Interviewer: The target is a bacterial HNH nuclease domain-containing protein: MSKGFSETKRKIIFNKFYGRCAYCGTSVEFIDMHIDHITPKKEGGNNELRNLNPSCAKCNTTKGDRSLEDFRLHSMLGSSRFKGIINFKQWQSLNDLGVFINLPTHIFHFEDSGHEQSCN

The starting design is a 74-residue minibinder: MTLEELEPYFSPEIRRVIRRIMRKHGISDREADEAIREVRRLIRRDGDEELDADDIGRLAKFELKEIAKRKARR

Folding the sequences together gives this model.
């Protein structure tokens, strides 16, 4: 639901993380920026600026309408030794059956409190 | 309205960032006032409600960087 955001809002969102993707931290040109609902609309997310993150195309597509924590888990699997062995649904099924697999912690760029100090 | 008139409403962090950008890119107070005029124009045109000082500061930062880009192309 990013259509209809004003130029004013888009410019404000772009500078929330100094022209970088909120999730992976890659530099994003303003024209290429995607706006992501942190809490997706289907889960009650709104269009207030605090619920909107700038993202690169890859992170926006990967997150889609997932919750932030589902996106985190998807990312944790992708950076784990289980990449290509089990997928997110299979990991969930194992957890539901009481088989718990430890995954590496994943911290999004916007959660890393000192990292953006180098940006203007 | 000028940057000098607007600055007291920004947080200290935002004020520091704005002045750092101006120094880094050689942006004069007159040029910064152009950025502020664009900020006011956009807010008025788009009718966005409930913008706080951080939001306005981020918008000002965007417009200052646009000025820097224009200066670099010369």
């Amino acid at each position: 639901m990013s259509k209809g955001f004003s130029e004013t809002k888009r410019k404000i969102i772009f500078n929330k993380f100094y022209g970088r993707c909120a999730y992976c931290g890659t530099s994003v040109e303003f024209i290429d920026m995607h706006i992501d609902h942190i809490t997706p609309k289907k889960e009650g997310g709104n269009n207030e600026l605090r619920n909107l993150n700038p993202s690169c195309a890859k992170c926006n597509t990967t997150k889609g309408d997932r919750s932030l924590e589902d996106f985190r888990l998807h990312s944790m699997l992708g950076s784990s030794r289980f990449k290509g062995i089990i997928n997110f649904k299979q990991w969930q099924s194992l957890n539901d059956l009481g088989v718990f697999i430890n995954l590496p912690t994943h911290i999004f760029h916007f959660e890393d409190s000192g990292h953006e100090q180098s940006c203007n | 309205m000028t940057l000098e008139e607007l600055e007291p409403y920004f947080s200290p962090e935002i004020r520091r960032v704005i002045r750092r950008i101006m120094r880094k890119h050689g942006i004069s107070d007159r040029e910064a006032d152009e950025a502020i005029r664009e900020v006011r124009r956009l807010i008025r045109r788009d009718g966005d409600e409930e913008l706080d000082a951080d939001d306005i500061g981020r918008l000002a930062k965007f417009e200052l960087k646009e000025i820097a880009k224009r200066k670099a192309r010369r």

Where do they meet?

Designer: Mainly along the target's Ser6 to Tyr18, a largely helical stretch that faces binder helices 3 and 4 and the loop between them. The structures and binding effects here, however plausible, are computed rather than measured.

Interviewer: Binder Asp46, in helix 3, hydrogen-bonds to target Thr8, and binder Asp48, in the loop, to target Ser6. What would you expect from changing aspartate 46 to threonine and aspartate 48 to isoleucine?

Designer: Expect much weaker binding, likely. No reliable bound structure emerges. Aspartate suits the hydroxyls and exposed backbone at the start of a helix, so lost hydrogen bonds may be responsible, though neither replacement can be singled out.

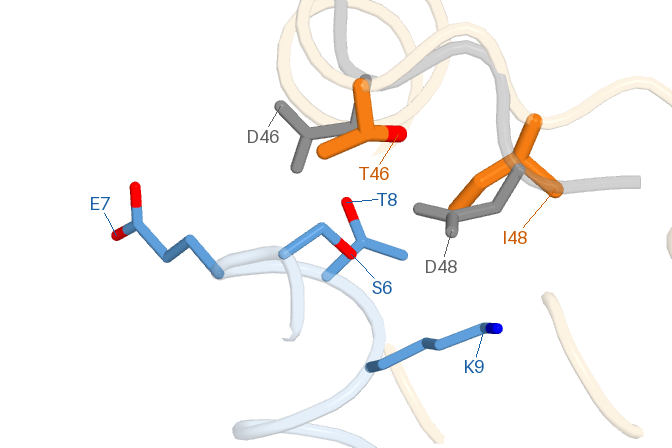
Aspartate 46 to threonine and aspartate 48 to isoleucine, overlaid on the earlier pose, with old side chains gray, new ones orange and target Ser6 to Lys9 blue. The close-ups each come from a single predicted structure, whose polar contacts are dashed; only those that persist from model to model count as bonds in the text.

Interviewer: Binder Glu63, in helix 4, forms a salt bridge with target Lys11. True or false: glutamate 63 to arginine would boost affinity.

Designer: False; predicted affinity goes down sharply, and the binder has no convincing placement. Reversing the charge probably turns attraction to that lysine into repulsion.

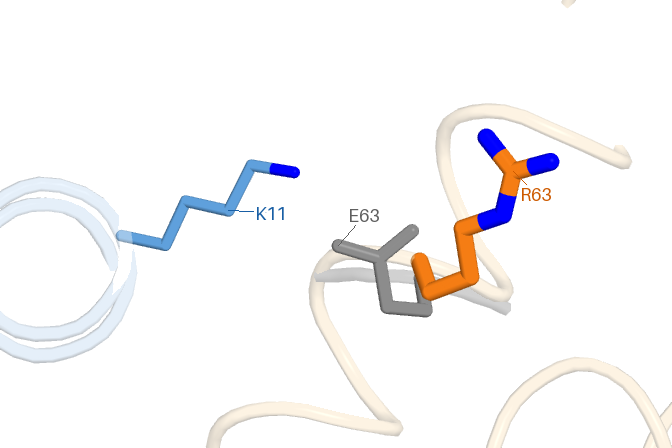
Glutamate 63 to arginine, overlaid on the earlier pose beside target Lys11.

Interviewer: Binder Arg58, in helix 4, rests against target Ile12, Asn15 and Lys16. If the starting design acquires arginine 58 to lysine, which direction would binding move?

Designer: Upward, the prediction says, making this the current lead. Lysine keeps the charge and the same partners, while binder Asp48 loses touch with target Thr8. The contacts don't explain the gain.

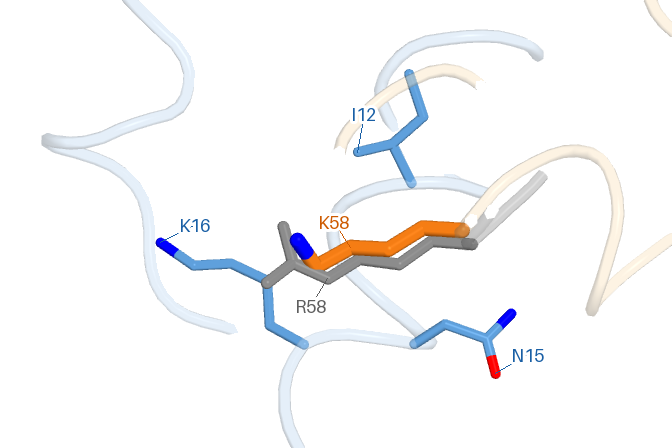
Arginine 58 to lysine, with target Ile12, Asn15 and Lys16.

Interviewer: Binder Val17, in helix 2, grazes target Cys119. Is the valine 17 to alanine variant predicted to bind more strongly?

Designer: No, it appears to bind more weakly. Alanine just brushes target Asn120, and binder Lys65 trades its hydrogen bond to that residue's backbone for one to target Asn15. Valine's bulk may help position the target's tail.

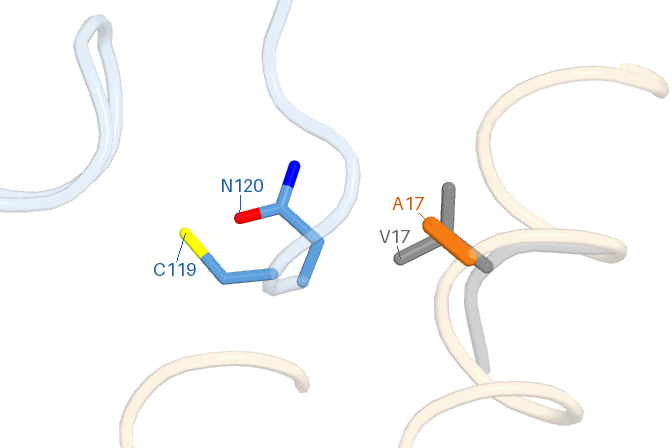
Valine 17 to alanine, with target Cys119 and Asn120.

Interviewer: Binder Lys24, in helix 2, lightly touches target Asn120, and binder Arg45, in helix 3, forms a salt bridge with target Glu7. What would you expect from lysine 24 to leucine with arginine 45 to tyrosine?

Designer: Expect far weaker binding, with no dependable docking. Tyrosine cannot supply the salt bridge, which is a plausible cause, but the leucine could also contribute.

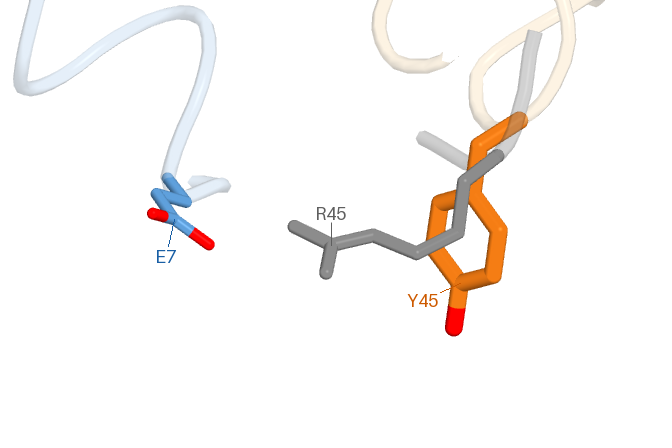
Arginine 45 to tyrosine, overlaid on the earlier pose beside target Glu7.

Interviewer: Binder Arg45 pairs with target Glu7, while binder Lys58 lies against target Ile12, Asn15 and Lys16. True or false: arginine 45 to alanine with lysine 58 to arginine would boost affinity.

Designer: False; computed affinity falls steeply, and the bound arrangement is uncertain. This is simply the starting sequence with alanine at 45, which points to the missing salt bridge.

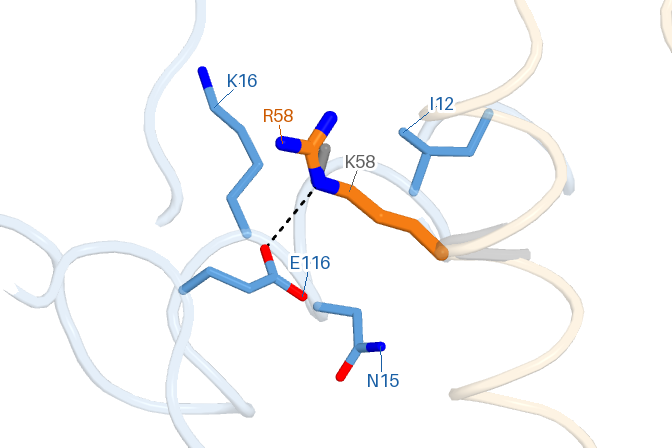
Lysine 58 to arginine, with target Ile12, Asn15, Lys16 and Glu116.

Interviewer: Binder Lys24 only skims target Asn120. If the current lead acquires lysine 24 to arginine, which way would binding move?

Designer: Probably nowhere; the prediction stays flat, so lysine remains. Arginine skims target Cys119 instead, apparently exchanging one marginal contact for another.

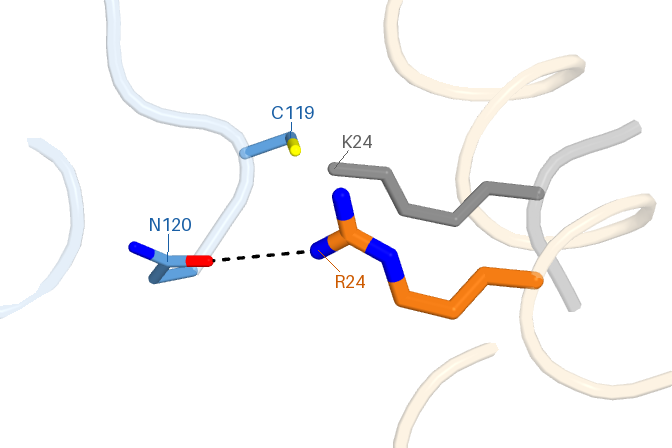
Lysine 24 to arginine, with target Cys119 and Asn120.

Interviewer: Binder Arg45 and Asp46 hold target Glu7 and Thr8, respectively. Is the variant with arginine 45 to proline and aspartate 46 to asparagine predicted to bind more strongly?

Designer: No, it appears to bind far more weakly, and no trustworthy complex emerges. Proline removes the salt bridge and may distort helix 3, while asparagine may accept hydrogen bonds less strongly. Their effects can't be separated.

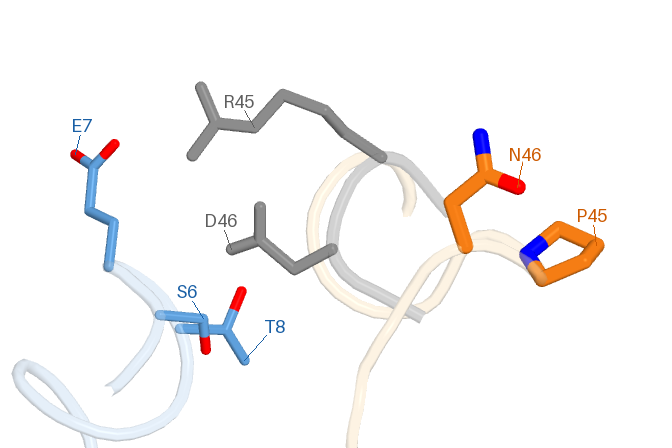
Arginine 45 to proline and aspartate 46 to asparagine, overlaid on the earlier pose beside target Ser6, Glu7 and Thr8.

Interviewer: Binder Ile27, in a loop, has no lasting target contact, and binder Lys61, in helix 4, leans on target Tyr18. What would you expect from isoleucine 27 to leucine with lysine 61 to arginine?

Designer: Expect stronger binding, probably, and both enter the current lead. Binder Arg61 keeps the tyrosine contact and hydrogen-bonds to the target's Asn15 and Asn120 backbone. Binder Arg16 gains a salt bridge to target Glu116, and binder Val17 settles against target Tyr18 and Cys119. Arginine's branched tip can bridge several partners, making it the likelier cause, though the leucine, still without a partner, could act indirectly.

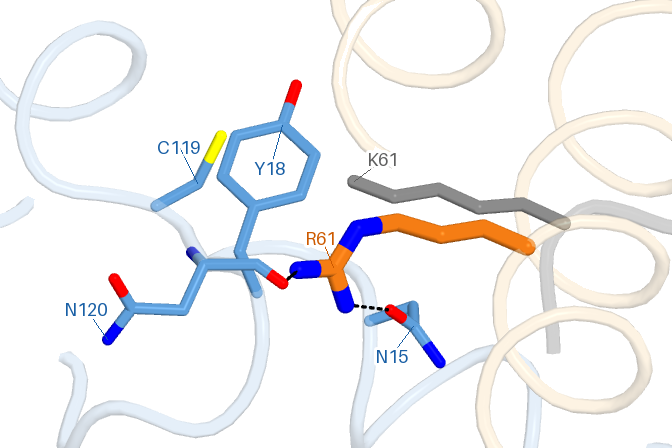
Lysine 61 to arginine, with target Asn15, Tyr18, Cys119 and Asn120.

Interviewer: Binder Glu13, in helix 2, hydrogen-bonds to target Tyr18 but sits against the similarly charged target Glu116. Binder Leu42, in helix 3, touches target Glu7 and Lys11, with a backbone hydrogen bond to target Thr8. True or false: glutamate 13 to isoleucine with leucine 42 to phenylalanine would boost affinity.

Designer: False; modelled affinity drops a long way, leaving no clear binding position. Any relief from repulsion may be outweighed by losing glutamate's hydrogen bond, by crowding from phenylalanine, or both.

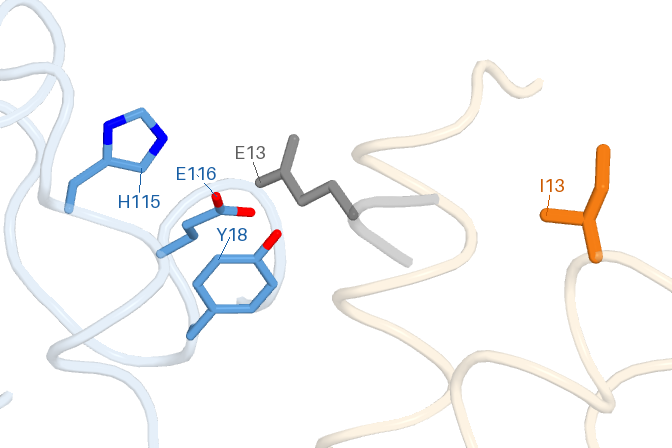
Glutamate 13 to isoleucine, overlaid on the earlier pose beside target Tyr18, His115 and Glu116.

Interviewer: Binder Asp48 now hydrogen-bonds to the target's Ser6, touches its Thr8 and forms a salt bridge with its Lys9. If the current lead acquires aspartate 48 to leucine, where would binding go?

Designer: Far downward, by prediction. Leucine keeps only the threonine contact, and binder Arg20 loses a hydrogen bond to the backbone of target Glu116. A hydrocarbon probably cannot satisfy this polar, positively charged spot.

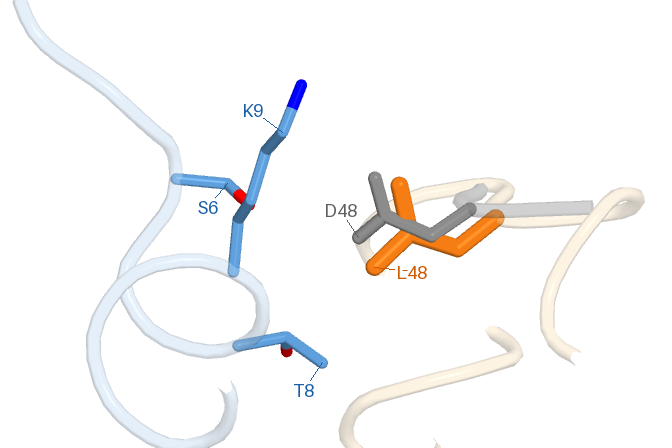
Aspartate 48 to leucine, with target Ser6, Thr8 and Lys9.

Interviewer: Binder Asp29, in helix 3, has no regular partner on the target. Is the aspartate 29 to arginine variant predicted to bind more strongly?

Designer: No, it appears comparable and isn't kept. Arginine finds no partner either, so this position is probably too remote for its charge to matter much.

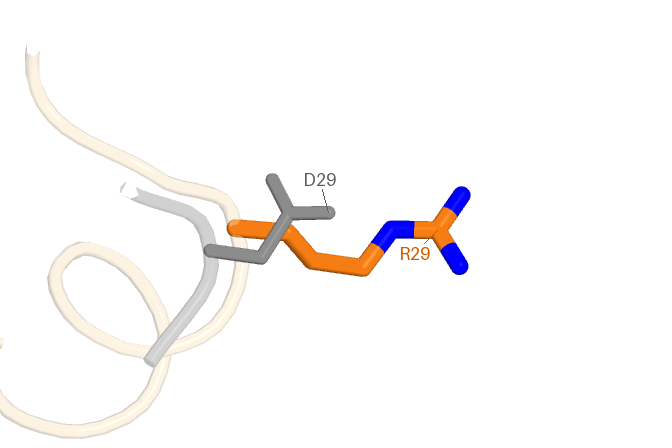
Aspartate 29 to arginine, with no target residue near enough to draw.

Interviewer: Binder Arg20, in helix 2, hydrogen-bonds to the backbone of target Glu116, and binder Lys58 still meets target Ile12, Asn15 and Lys16. What would you expect from arginine 20 to lysine with lysine 58 to arginine?

Designer: Expect stronger binding, probably; this becomes the current lead. Binder Lys20 only grazes target Glu116 and Gln117. Binder Arg58 keeps its neighbours and adds a backbone hydrogen bond to target Asn15, while binder Glu13 gains a hydrogen bond to target His115. Neither replacement earns sole credit, and since lysine is favored at 58 in the starting design, that preference may depend on the surrounding sequence.

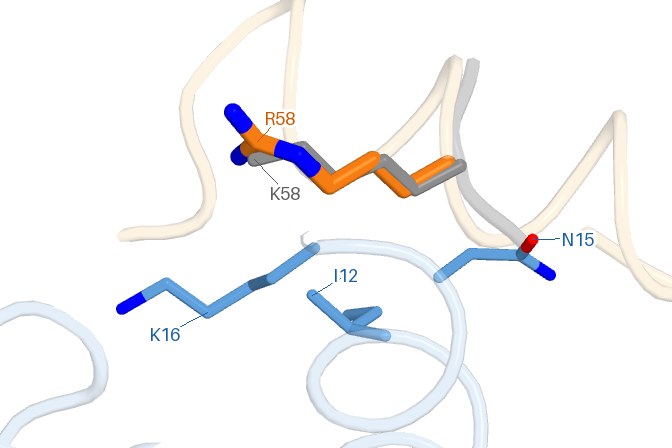
Lysine 58 to arginine, with target Ile12, Asn15 and Lys16.

Interviewer: Binder Arg16, in helix 2, has its salt bridge to target Glu116. True or false: arginine 16 to asparagine would boost affinity.

Designer: False; predicted affinity stays level, and arginine stays. Asparagine makes no persistent contact, which suggests this salt bridge adds little.

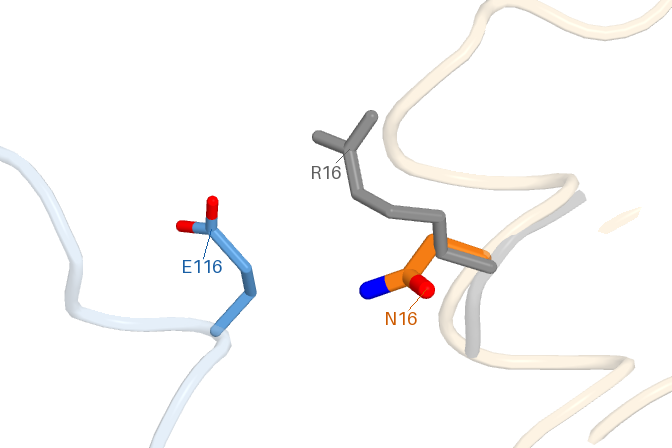
Arginine 16 to asparagine, with target Glu116.

Interviewer: Binder Leu51, in the loop before helix 4, sits against target Ile12. If the current lead acquires leucine 51 to asparagine, which direction would binding move?

Designer: Steeply downward in the prediction, with no well-defined complex. A polar amide is probably a poor cover for that hydrophobic isoleucine.

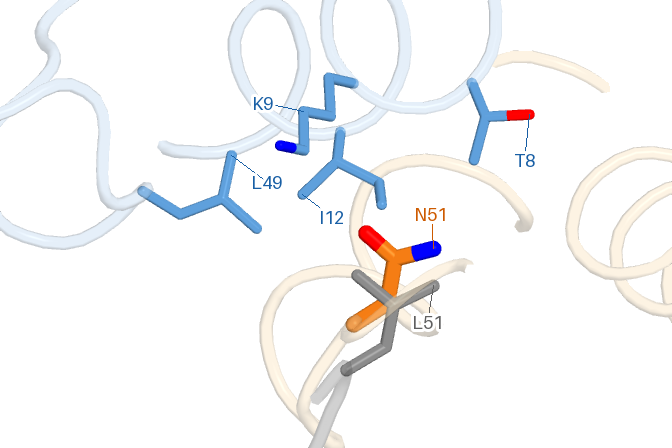
Leucine 51 to asparagine, overlaid on the earlier pose beside target Thr8, Lys9, Ile12 and Leu49.

Interviewer: Binder Arg16 and Arg45 pair with target Glu116 and Glu7, respectively. Is the variant with arginine 16 to lysine and arginine 45 to histidine predicted to bind more strongly?

Designer: No, it appears to bind much more weakly. Both salt bridges vanish, and binder Asp48 loses its packing against target Thr8 and Lys9. Since position 16 tolerates losing its bridge, the shorter, mostly uncharged histidine is the likelier cause.

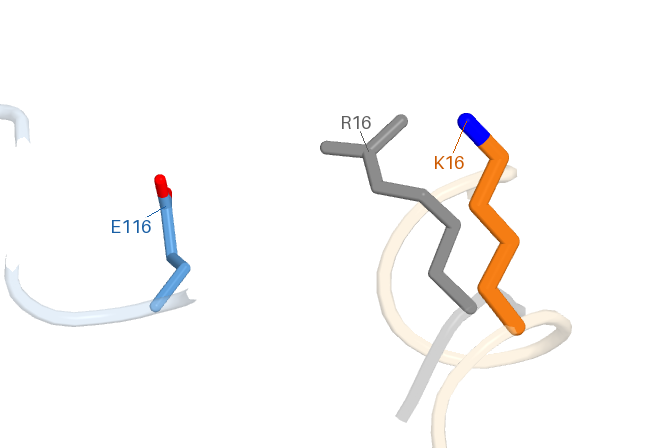
Arginine 16 to lysine, with target Glu116.

Interviewer: Starting from those same two salt bridges, what would you expect from arginine 16 to tyrosine with arginine 45 to lysine?

Designer: Expect roughly unchanged binding, so the current lead stands. Binder Tyr16 lies against target Glu116 and Gln117, and binder Lys45 preserves the bridge to target Glu7. A long, positive side chain seems to be what position 45 needs.

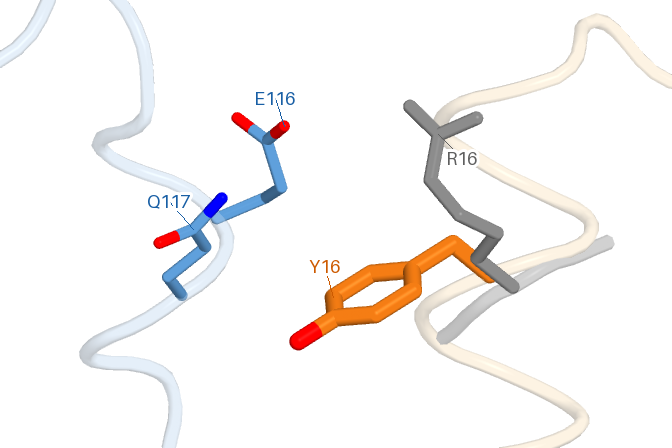
Arginine 16 to tyrosine, with target Glu116 and Gln117.

Interviewer: Binder Ile14, in helix 2, brushes target Tyr18, and binder Arg16 pairs with target Glu116. True or false: isoleucine 14 to phenylalanine with arginine 16 to serine would boost affinity.

Designer: False; computed affinity goes down. Phenylalanine still only brushes the tyrosine, and serine has no stable partner. Binder Val17 loses target Tyr18, while binder Glu13 and Lys65 lose hydrogen bonds to target His115 and Asn120. The larger ring may shift helix 2, though its effect isn't isolated.

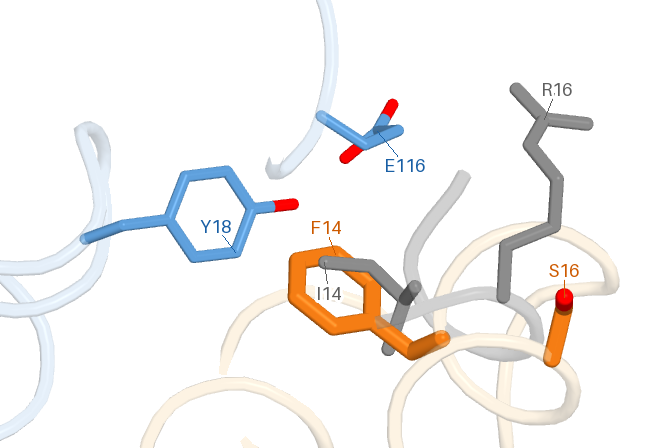
Isoleucine 14 to phenylalanine and arginine 16 to serine, with target Tyr18 and Glu116.

Interviewer: Which design comes out best overall?

Designer: The one carrying arginine 20 to lysine, isoleucine 27 to leucine and lysine 61 to arginine, with position 58 back at arginine. Its modelled interface is confident, and it is predicted to bind far better than the start: MTLEELEPYFSPEIRRVIRKIMRKHGLSDREADEAIREVRRLIRRDGDEELDADDIGRLARFELKEIAKRKARR

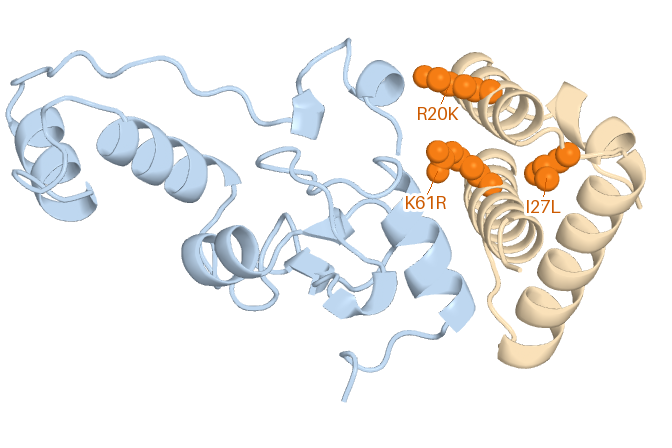
The whole final complex, with the target pale blue, the binder pale orange and side chains that differ from the start as orange spheres.

Interviewer: What does this target want from a binder?

Designer: The predictions favor matched charges and hydrogen bonds around the start of the target's first helix. That means arginine or lysine at binder position 45 for target Glu7, glutamate at 63 for target Lys11, and aspartate at 48 for target Ser6 and Lys9. Aspartate at 46 suits target Thr8, though it is never replaced alone.

They also favor hydrophobic cover from binder Leu51 over target Ile12. Binder Leu59 and Phe62 extend that cover along the helix, but no variant probes them. Toward the target's tail, the favored design has binder Val17 against target Tyr18 and Cys119, and binder Arg61 linking target Asn15 and Asn120.

Binder positions 16, 24 and 29 appear to allow some variation. The changes to avoid, on these predictions, are a neutral residue at 45, a positive one at 63, a hydrophobic one at 48, a polar one at 51 and a smaller one at 17.